# Side-chain changes in a minibinder against a Paragonimus CUB domain-containing protein

A phenylalanine projecting from a β-strand marks this site on a CUB domain-containing protein from Paragonimus. It belongs to a hydrophobic patch bordered by loops rich in asparagine and threonine.

Target sequence, possibly one domain of the protein: MHFSPVVKAQAECNNGVIASTSPITYPSIGNYPPNAFCNWRMEVAAGLRVKTTFSSVSIEPSTTPYNDFLLVFDGPTCTSAILAKITGSASPVVTSSDNNTSLMFISNGATQLTGFTASFASSKL

Starting 72-residue minibinder: DLEEVRKLFDDFIKALDGPDSPEKKEKLLKLAIKIRDLAKKYRDKVISEGKDASNYENAIDIFDEGIEELQN

Co-folded model of the target and the binder:
């Protein structure tokens, strides 16, 4: 069972199922916290795909053994295939194979940066 | 702490990249259970210390869902 959909200061880290294409900006202000373990799930209409784009990405680069990163899953759960692993300032464009995608953000106890903005759109392809 | 959970999660992510098979599903299930159980241990520890457990609760919720899916 997933965490409650209620949005709180810590809940912006786990927003539950988001049934709209509204952008996610995490964190909403300042730097992401240490030891984050966050998940967001996006769904569009059946028969369409989720196209995800990123802006303002600032995540501790993986040039050291630090494990700050953002994952994009091809589906609603962590058992789905991984479409992208994002560190640094990388801003890929990814498209899901069906009408669900999910994001997972993980940070360690060290360097915290400004995070990311993810934008979602429906795609026929 | 969460570092140990994150290390197990790296193993889980690597296992996701393998070819679909009953062996992959079993490996994912074992790892998901380890991750979930470890997160519960640390959740209980930080609660007993009067500290915020929300990151561990998030991990527990995510992997409880994954475990249920892998068992079906």
């Amino acid at each position: 069972m997933h965490f409650s959909p209620v949005v709180k200061a810590q809940a912006e880290c786990n927003n539950g199922v988001i049934a709209s294409t509204s952008p996610i900006t995490y964190p909403s202000i300042g730097n992401y916290p240490p030891n984050a373990f966050c998940n967001w799930r996006m769904e569009v209409a059946a028969g369409l795909r989720v196209k995800t784009t990123f802006s303002s990405v600032s995540i501790e680069p993986s040039t050291t053994p630090y494990n700050d990163f953002l994952l994009v899953f091809d589906g609603p759960t962590c058992t789905s295939a991984i479409l992208a692993k994002i560190t640094g300032s990388a801003s890929p464009v990814v498209t899901s194979s069906d009408n669900n995608t999910s994001l997972m953000f993980i940070s360690n106890g060290a360097t915290q940066l400004t995070g990311f903005t993810a934008s979602f759109a429906s795609s026929k392809l | 702490d969460l570092e140990e959970v994150r290390k197990l999660f790296d193993d889980f992510i690597k296992a996701l990249d393998g070819p679909d098979s009953p062996e992959k599903k079993e490996k994912l299930l074992k790892l998901a259970i380890k991750i979930r159980d470890l997160a519960k241990k640390y959740r209980d520890k930080v609660i007993s210390e009067g500290k915020d457990a929300s990151n561990y609760e998030n991990a527990i919720d995510i992997f409880d869902e994954g475990i249920e899916e892998l068992q079906n």

That phenylalanine, target Phe37, lies against Ala59, Ile62 and Phe63 of binder helix 3. Binder helix 1 covers target Phe69, Leu71, Met104 and Ile106, and both helices reach the target's Thr77–Thr79 loop. All structures and binding outcomes here are computed, not measured. Each round mutates the template, meaning the best binder so far.

## Round 1: N55Y

N55Y is predicted to boost binding and enters the template. In helix 3, binder Asn55 hydrogen-bonds to the backbone of target Asn35 and touches Ala36. Tyrosine gives up that bond but lies across target Asn35, Ala36 and Phe37. Its ring probably buries enough surface to outweigh the lost polar contact.

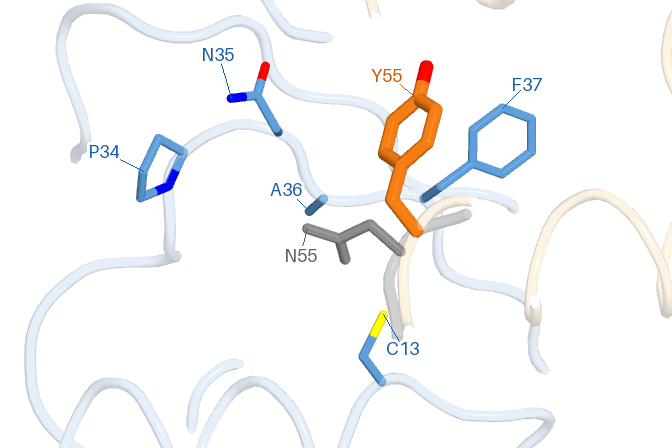
N55Y beside target Asn35, Ala36 and Phe37, with the old side chain gray, the new one orange and target residues blue. Only one of the repeated predictions is pictured each time, with dashes for its possible hydrogen bonds; the description keeps to bonds found in a majority of the models.

## Round 2: N58L+E65S

N58L+E65S is predicted to diminish binding and is dropped. Binder Asn58 hydrogen-bonds to target Asn14 and the Phe37 backbone, whereas leucine only rests against target Asn15, Phe37 and Cys38. Serine at binder position 65 loses the glutamate's salt bridge to target Arg41 and its contact with Thr77. Either mutation could be responsible.

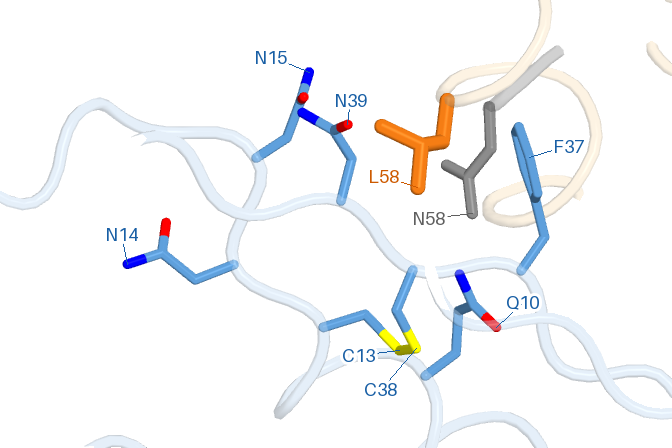
N58L near target Asn14, Asn15, Phe37 and Cys38.

## Round 3: F12M

Predicted binding diminishes with F12M, so the template keeps Phe12. This helix 1 ring sits against target Cys78, while methionine meets Thr79 instead, and binder Phe9 loses touch with target Phe37. A rigid ring may fill the space beside the loop better than a flexible chain.

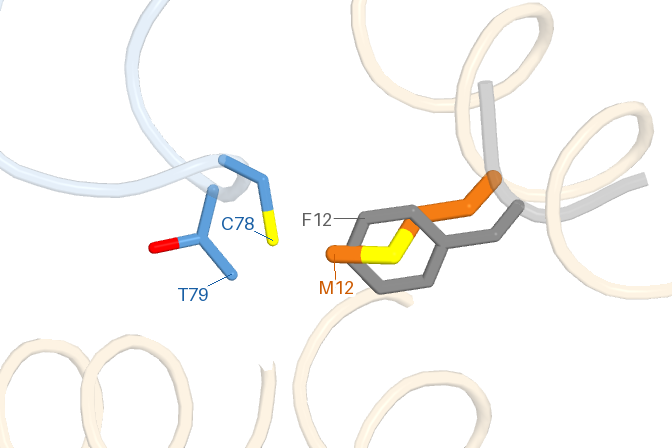
F12M beside target Cys78 and Thr79.

## Round 4: R6N+F9V+D52S+I62M

Together, R6N+F9V+D52S+I62M are predicted to diminish binding, and none is kept. Binder Arg6 hydrogen-bonds to the backbone of target Tyr66 and Asn67; asparagine bonds to that of Ser107 instead. Binder Val9 cannot reach target Phe37 or Met104 as phenylalanine does, and binder Met62 leaves target Phe37 and Asn39 for Phe73 and Thr77. D52S removes only a glancing contact with target Gln10. Poorer coverage of target Phe37 is a plausible cause, though no mutation is isolated.

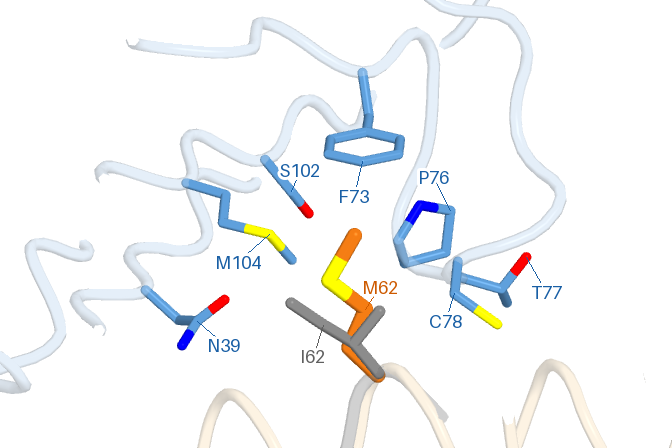
I62M near target Asn39, Phe73, Thr77, Cys78 and Met104, with the old binder laid onto the new pose.

## Round 5: F63Y

F63Y alone is predicted to diminish binding sharply and is rejected. Binder Phe63 lies against target Phe37 and Cys78, but the tyrosine variant cannot be placed reliably, so its contacts are unknown. The only addition is a hydroxyl, which suggests that this nonpolar space lacks either room or a hydrogen-bond partner for it.

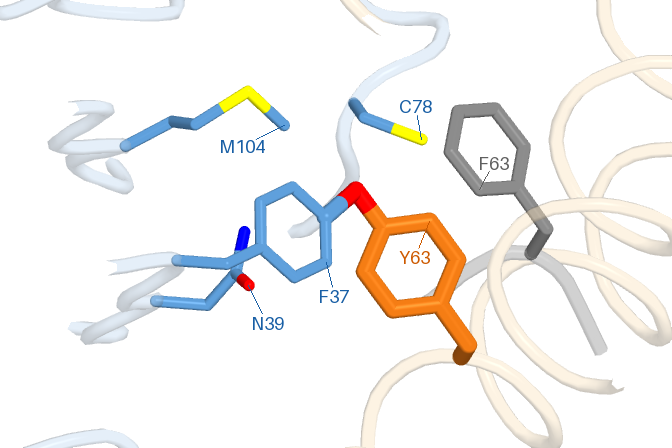
F63Y with target Phe37, Asn39, Cys78 and Met104.

## Round 6: R6Y+S54V

With R6Y+S54V, predicted binding diminishes and the template stands. Binder Tyr6 trades arginine's backbone bonds at target Tyr66 and Asn67 for others at Asn35, Ala36 and Ser107, and packs more broadly. Binder Val54 still touches target Gln10 but loses serine's hydrogen bond to it. The contacts do not clearly explain the decline, and a broader footprint evidently guarantees no gain.

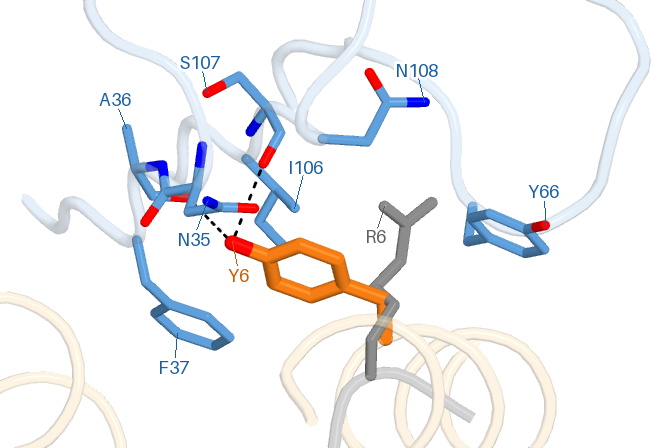
R6Y among target Asn35, Ala36, Tyr66, Ile106 and Ser107.

## Round 7: F9W+Y55W+F63Y+L70M

F9W+Y55W+F63Y+L70M is predicted to diminish binding greatly and is discarded. Binder Trp9 gains target Leu71 but loses Phe37, and binder Trp55 adds a bond to the target's Ala36 backbone. Binder Tyr63 keeps only target Cys78, while Met70, like leucine, touches target Thr79. F63Y is the leading suspect because it is damaging alone, although the bulky tryptophans may contribute.

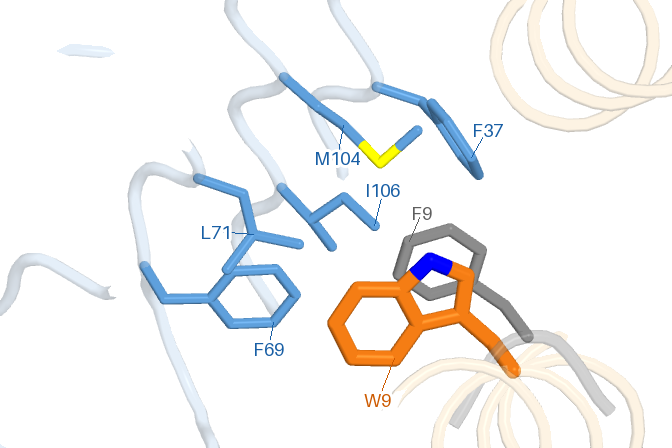
F9W with target Phe37, Phe69, Leu71, Met104 and Ile106.

## Round 8: R6F+F9M+I13P+A59N

Predicted binding diminishes steeply under R6F+F9M+I13P+A59N, leaving the template unchanged. No dependable pose emerges, so any explanation rests on the old contacts. Proline probably disrupts helix 1 where binder Ile13 meets target Leu71 and Ile82. A59N puts a polar amide where alanine touches target Phe37, R6F removes arginine's hydrogen-bond donors, and F9M takes a ring off the hydrophobic patch.

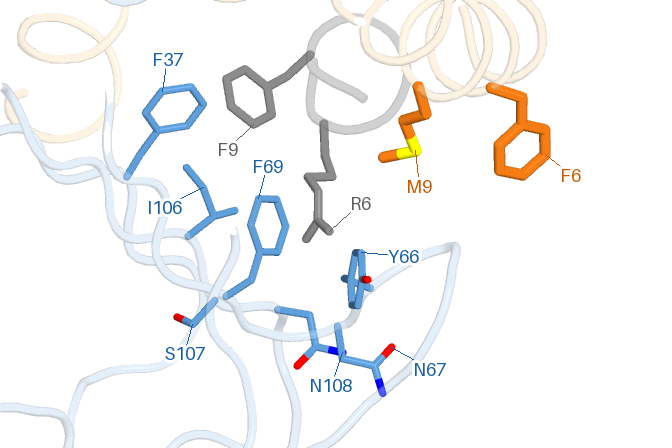
F9M and R6F near target Phe37, Tyr66, Asn67 and Ile106, with the variant laid onto the earlier design's pose.

## Round 9: D11K+D17E+F63M+E65A

D11K+D17E+F63M+E65A is predicted to boost binding, and all four mutations join the template. Binder position 11 has no stable target contact before or after, and position 17 still only brushes target Ile82. Binder Met63 merely grazes target Cys78, where phenylalanine meets both Cys78 and Phe37, and binder Ala65 loses the salt bridge to target Arg41. Elsewhere, binder Arg6 gains packing against target Tyr66 and Phe69, and binder Ile13 reaches target Phe73. The mutated residues' own contacts do not explain the gain, but the salt bridge appears dispensable here.

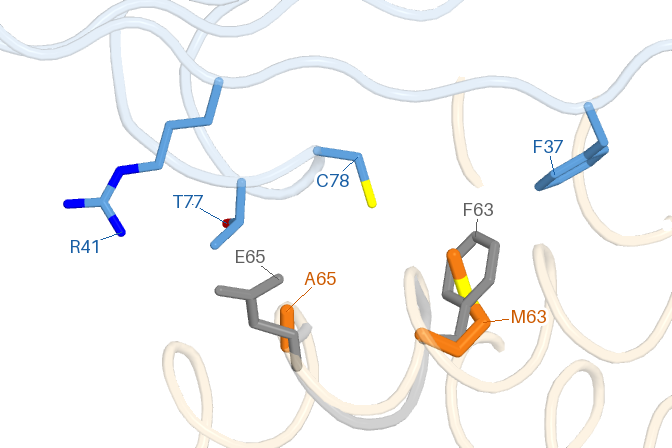
F63M and E65A with target Phe37, Arg41, Thr77 and Cys78.

## Round 10: G66A

G66A leaves predicted binding about the same and is not adopted. Binder Gly66 skims target Thr77 and Thr79, and alanine skims Cys78 and Thr79. Binder Ile62 and Glu69 each lose packing against this loop, so the methyl group seems to fit without offering any net benefit.

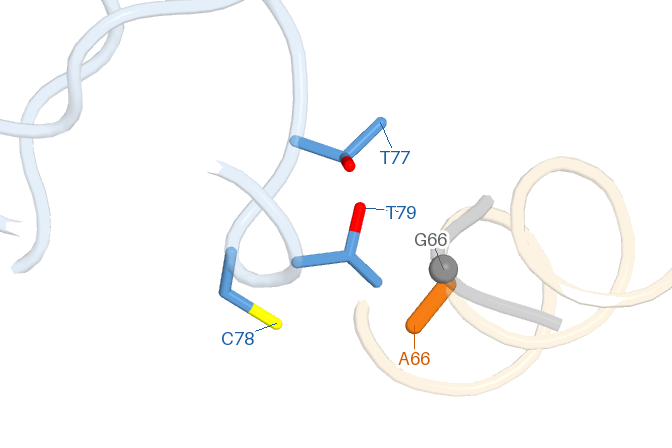
G66A beside target Thr77, Cys78 and Thr79.

## Round 11: L2M+Y55D+E57Q+G66A

Little change in binding is predicted for L2M+Y55D+E57Q+G66A, and the template stays. Binder Met2 retains leucine's contact with target Asn35, position 57 remains off the interface, and Ala66 again skims the loop. Binder Asp55 exchanges tyrosine's packing against target Asn35 and Phe37 for a hydrogen bond to Gln10, while binder Arg6 shifts toward target Asn35 and Ser107. These polar contacts may compensate for the missing ring.

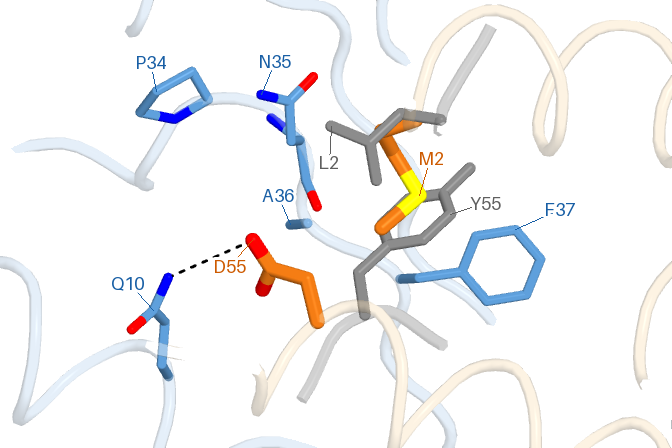
Y55D and L2M near target Gln10, Asn35 and Phe37.

## Round 12: L2I+L70I

L2I+L70I is predicted to leave binding essentially unchanged and is not carried forward. Each isoleucine keeps the leucine's partner: target Asn35 for binder position 2 and target Thr79 for position 70. These peripheral positions seem indifferent to where the side chain branches.

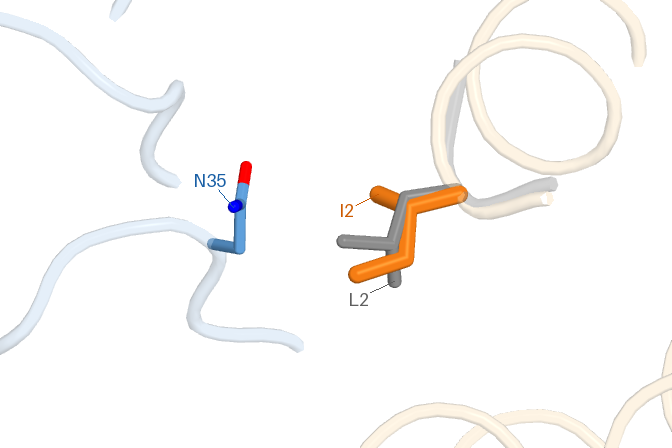
L2I beside target Asn35.

## Round 13: I13F+N58D+I62V+E69Y

The combination I13F+N58D+I62V+E69Y is predicted to diminish binding severely and is set aside. The binder adopts a different pose, in which its Phe13 occupies target Phe37, Asn39, Cys78 and Met104, the former seat of binder Ile62. Binder Val62 retains only target Phe37, Asp58 moves to target Ile82, and Tyr69 reaches target Gln10 and Phe37. The mutations together apparently disfavor the original fit, but the rearrangement obscures their separate effects.

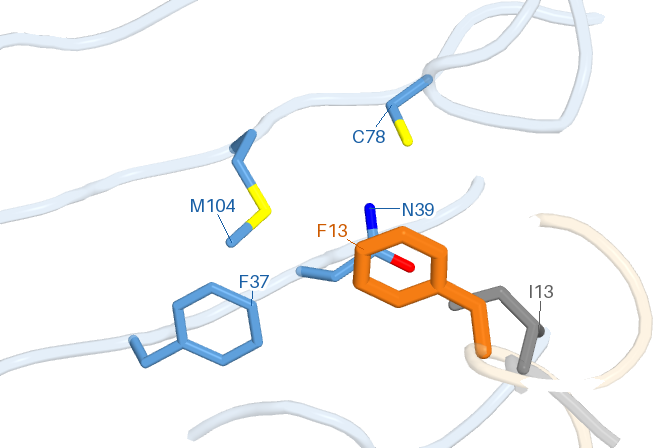
I13F with target Phe37, Asn39, Cys78 and Met104, with the old binder laid onto the new pose.

## Round 14: K14E+L16H

A boost in binding is predicted for K14E+L16H, which becomes the template. Binder Leu16 rests against target Phe73, Thr79 and Ile82. Histidine keeps Phe73 and Ile82 and adds hydrogen bonds to the target backbone at Cys78 and Ser80. A ring with polar nitrogens plausibly suits this boundary between hydrophobic surface and exposed loop backbone. Binder position 14 has no steady target contact in either form, making L16H the likelier contributor, though it is not tested alone.

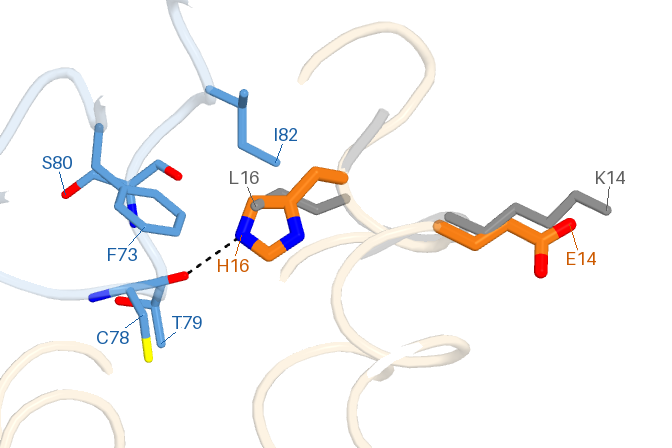
L16H and K14E with target Phe73, Cys78, Thr79, Ser80 and Ile82.

## Round 15: N58R+E69K

Predicted binding holds steady with N58R+E69K, and neither is retained. Binder Arg58 preserves asparagine's bond to the target's Phe37 backbone and adds contact with target Cys13. Binder Lys69 still lies against target Pro76 and Thr77 but lacks glutamate's hydrogen bonds to Thr77 and Thr79. A new bond from the binder's Gly66 backbone to target Thr79 may offset that loss.

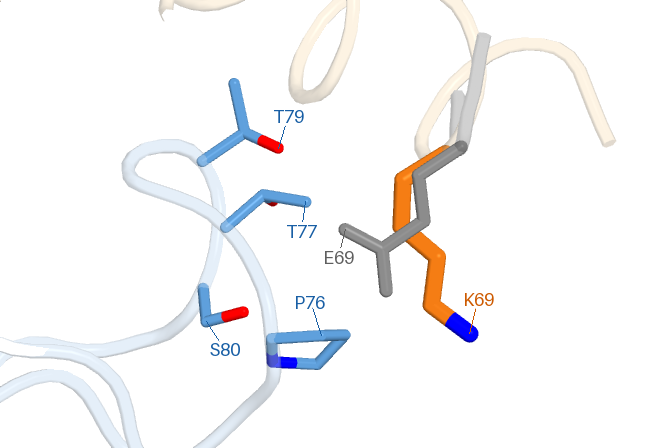
E69K near target Pro76, Thr77, Thr79 and Ser80.

## Round 16: E69K

E69K by itself is predicted to make little difference to binding, so the template keeps Glu69. Lysine again retains the packing and loses the threonine bonds, while the binder's Gly66 backbone bonds to target Thr79. Charge at this position seems unimportant, and comparison with round 15 implies that N58R is roughly neutral too.

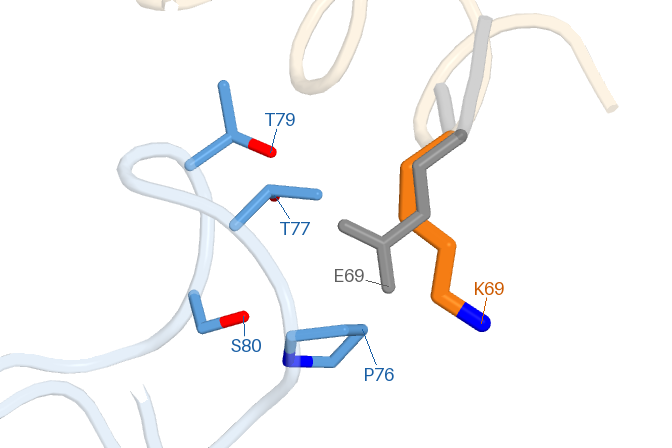
E69K beside target Pro76, Thr77 and Thr79.

## Round 17: F9L+S54V+M63V+G66H

F9L+S54V+M63V+G66H is predicted to diminish binding greatly and is dropped. Binder Leu9 keeps target Phe37 and Ile106 but loses Met104, and binder Val63 loses methionine's contact with target Cys78. Binder His66 fills space that glycine leaves open, touching target Thr77 and bonding to the Cys78 backbone. Binder position 54 still only grazes target Gln10. Thinner hydrophobic packing or crowding at the loop could account for the result.

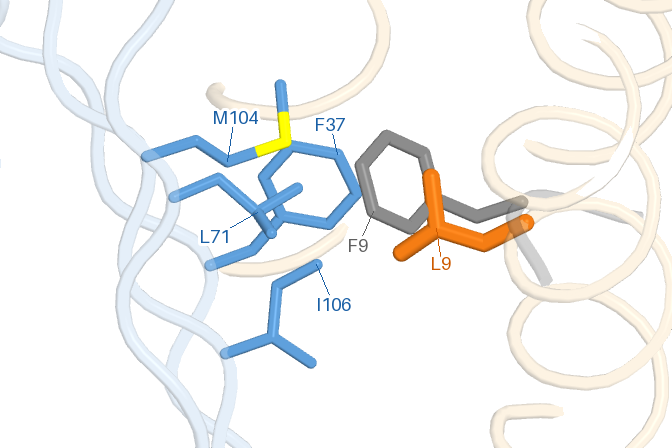
F9L with target Phe37, Leu71, Met104 and Ile106.

## Round 18: F12W+S54N+Y55L+G66S

With F12W+S54N+Y55L+G66S, predicted binding diminishes sharply, and the template is retained. Binder Trp12 keeps target Cys78 but exchanges Thr79 for Phe73. Binder Leu55 covers much the same surface as tyrosine, while Asn54 and Ser66 hardly reach the target. Elsewhere, binder His16 loses its bond to target Ser80, and binder Met63 and Glu69 lose target Cys78 and Pro76, respectively. Added bulk at binder positions 12 and 66 may unsettle the fit along this loop.

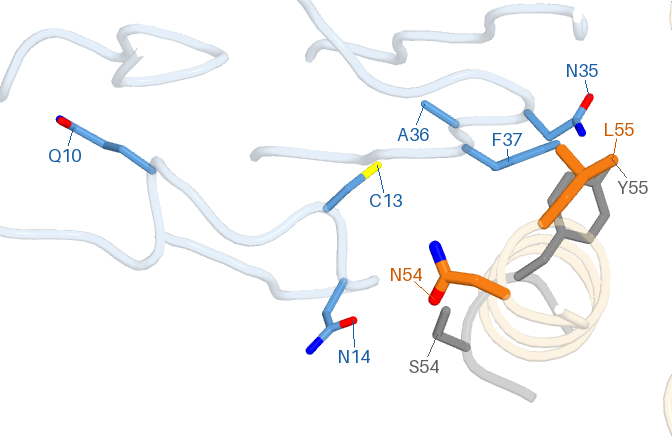
Y55L and S54N near target Gln10, Asn14, Asn35, Ala36 and Phe37.

## The resulting design

The best design is the template from round 14, carrying D11K+K14E+L16H+D17E+N55Y+F63M+E65A. Together these mutations are predicted to boost binding greatly over the start, and the interface is modelled with confidence.

Final sequence: DLEEVRKLFDKFIEAHEGPDSPEKKEKLLKLAIKIRDLAKKYRDKVISEGKDASYYENAIDIMDAGIEELQN

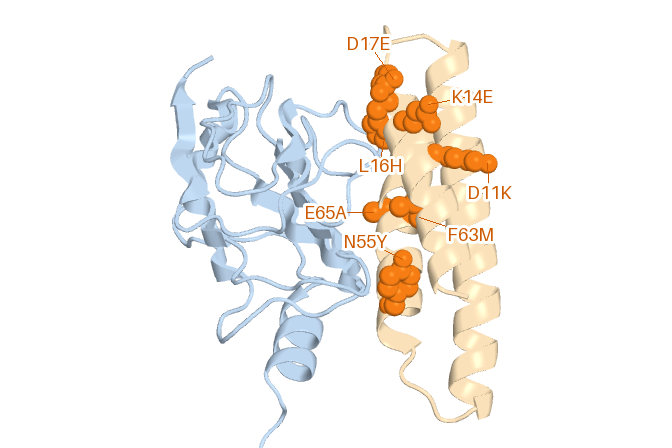
The whole final complex, with the target pale blue, the binder pale orange and side chains that differ from the start as orange spheres.

## What this target wants from a binder

The predictions favor a hydrophobic center built from two helices. Binder Phe9, Ala59 and Ile62 surround target Phe37, with Phe9 and Ile62 also covering target Met104. Binder Ile13 meets target Leu71 and Ile82, and binder Phe12 and Met63 meet target Cys78. Phenylalanine is preferred to methionine at position 12, while position 63 accepts either. Every variant altering binder position 9, 13, 59 or 62 fares worse, although always alongside other mutations.

Around that center, the predictions favor side chains that cover surface or bond to exposed target backbone. Binder Tyr55, lying over target Asn35 and Phe37, is the only gain isolated to one mutation, though aspartate is tolerated there in one combination. Histidine at binder position 16 appears to suit the target's Cys78–Ser80 backbone, and asparagine or arginine at position 58 suits the target's Phe37 backbone. Binder Arg6, which bonds to the backbone of target Tyr66 and Asn67, is also worth keeping.

The computed interface tolerates similar hydrophobic residues at binder positions 2 and 70, either charge at 69, and loss of the salt bridge at 65. The clearest thing to avoid is tyrosine at binder position 63. On the less direct evidence of combined mutations, the predictions also discourage resizing Phe9, putting proline in helix 1, and placing anything larger than alanine at binder position 66.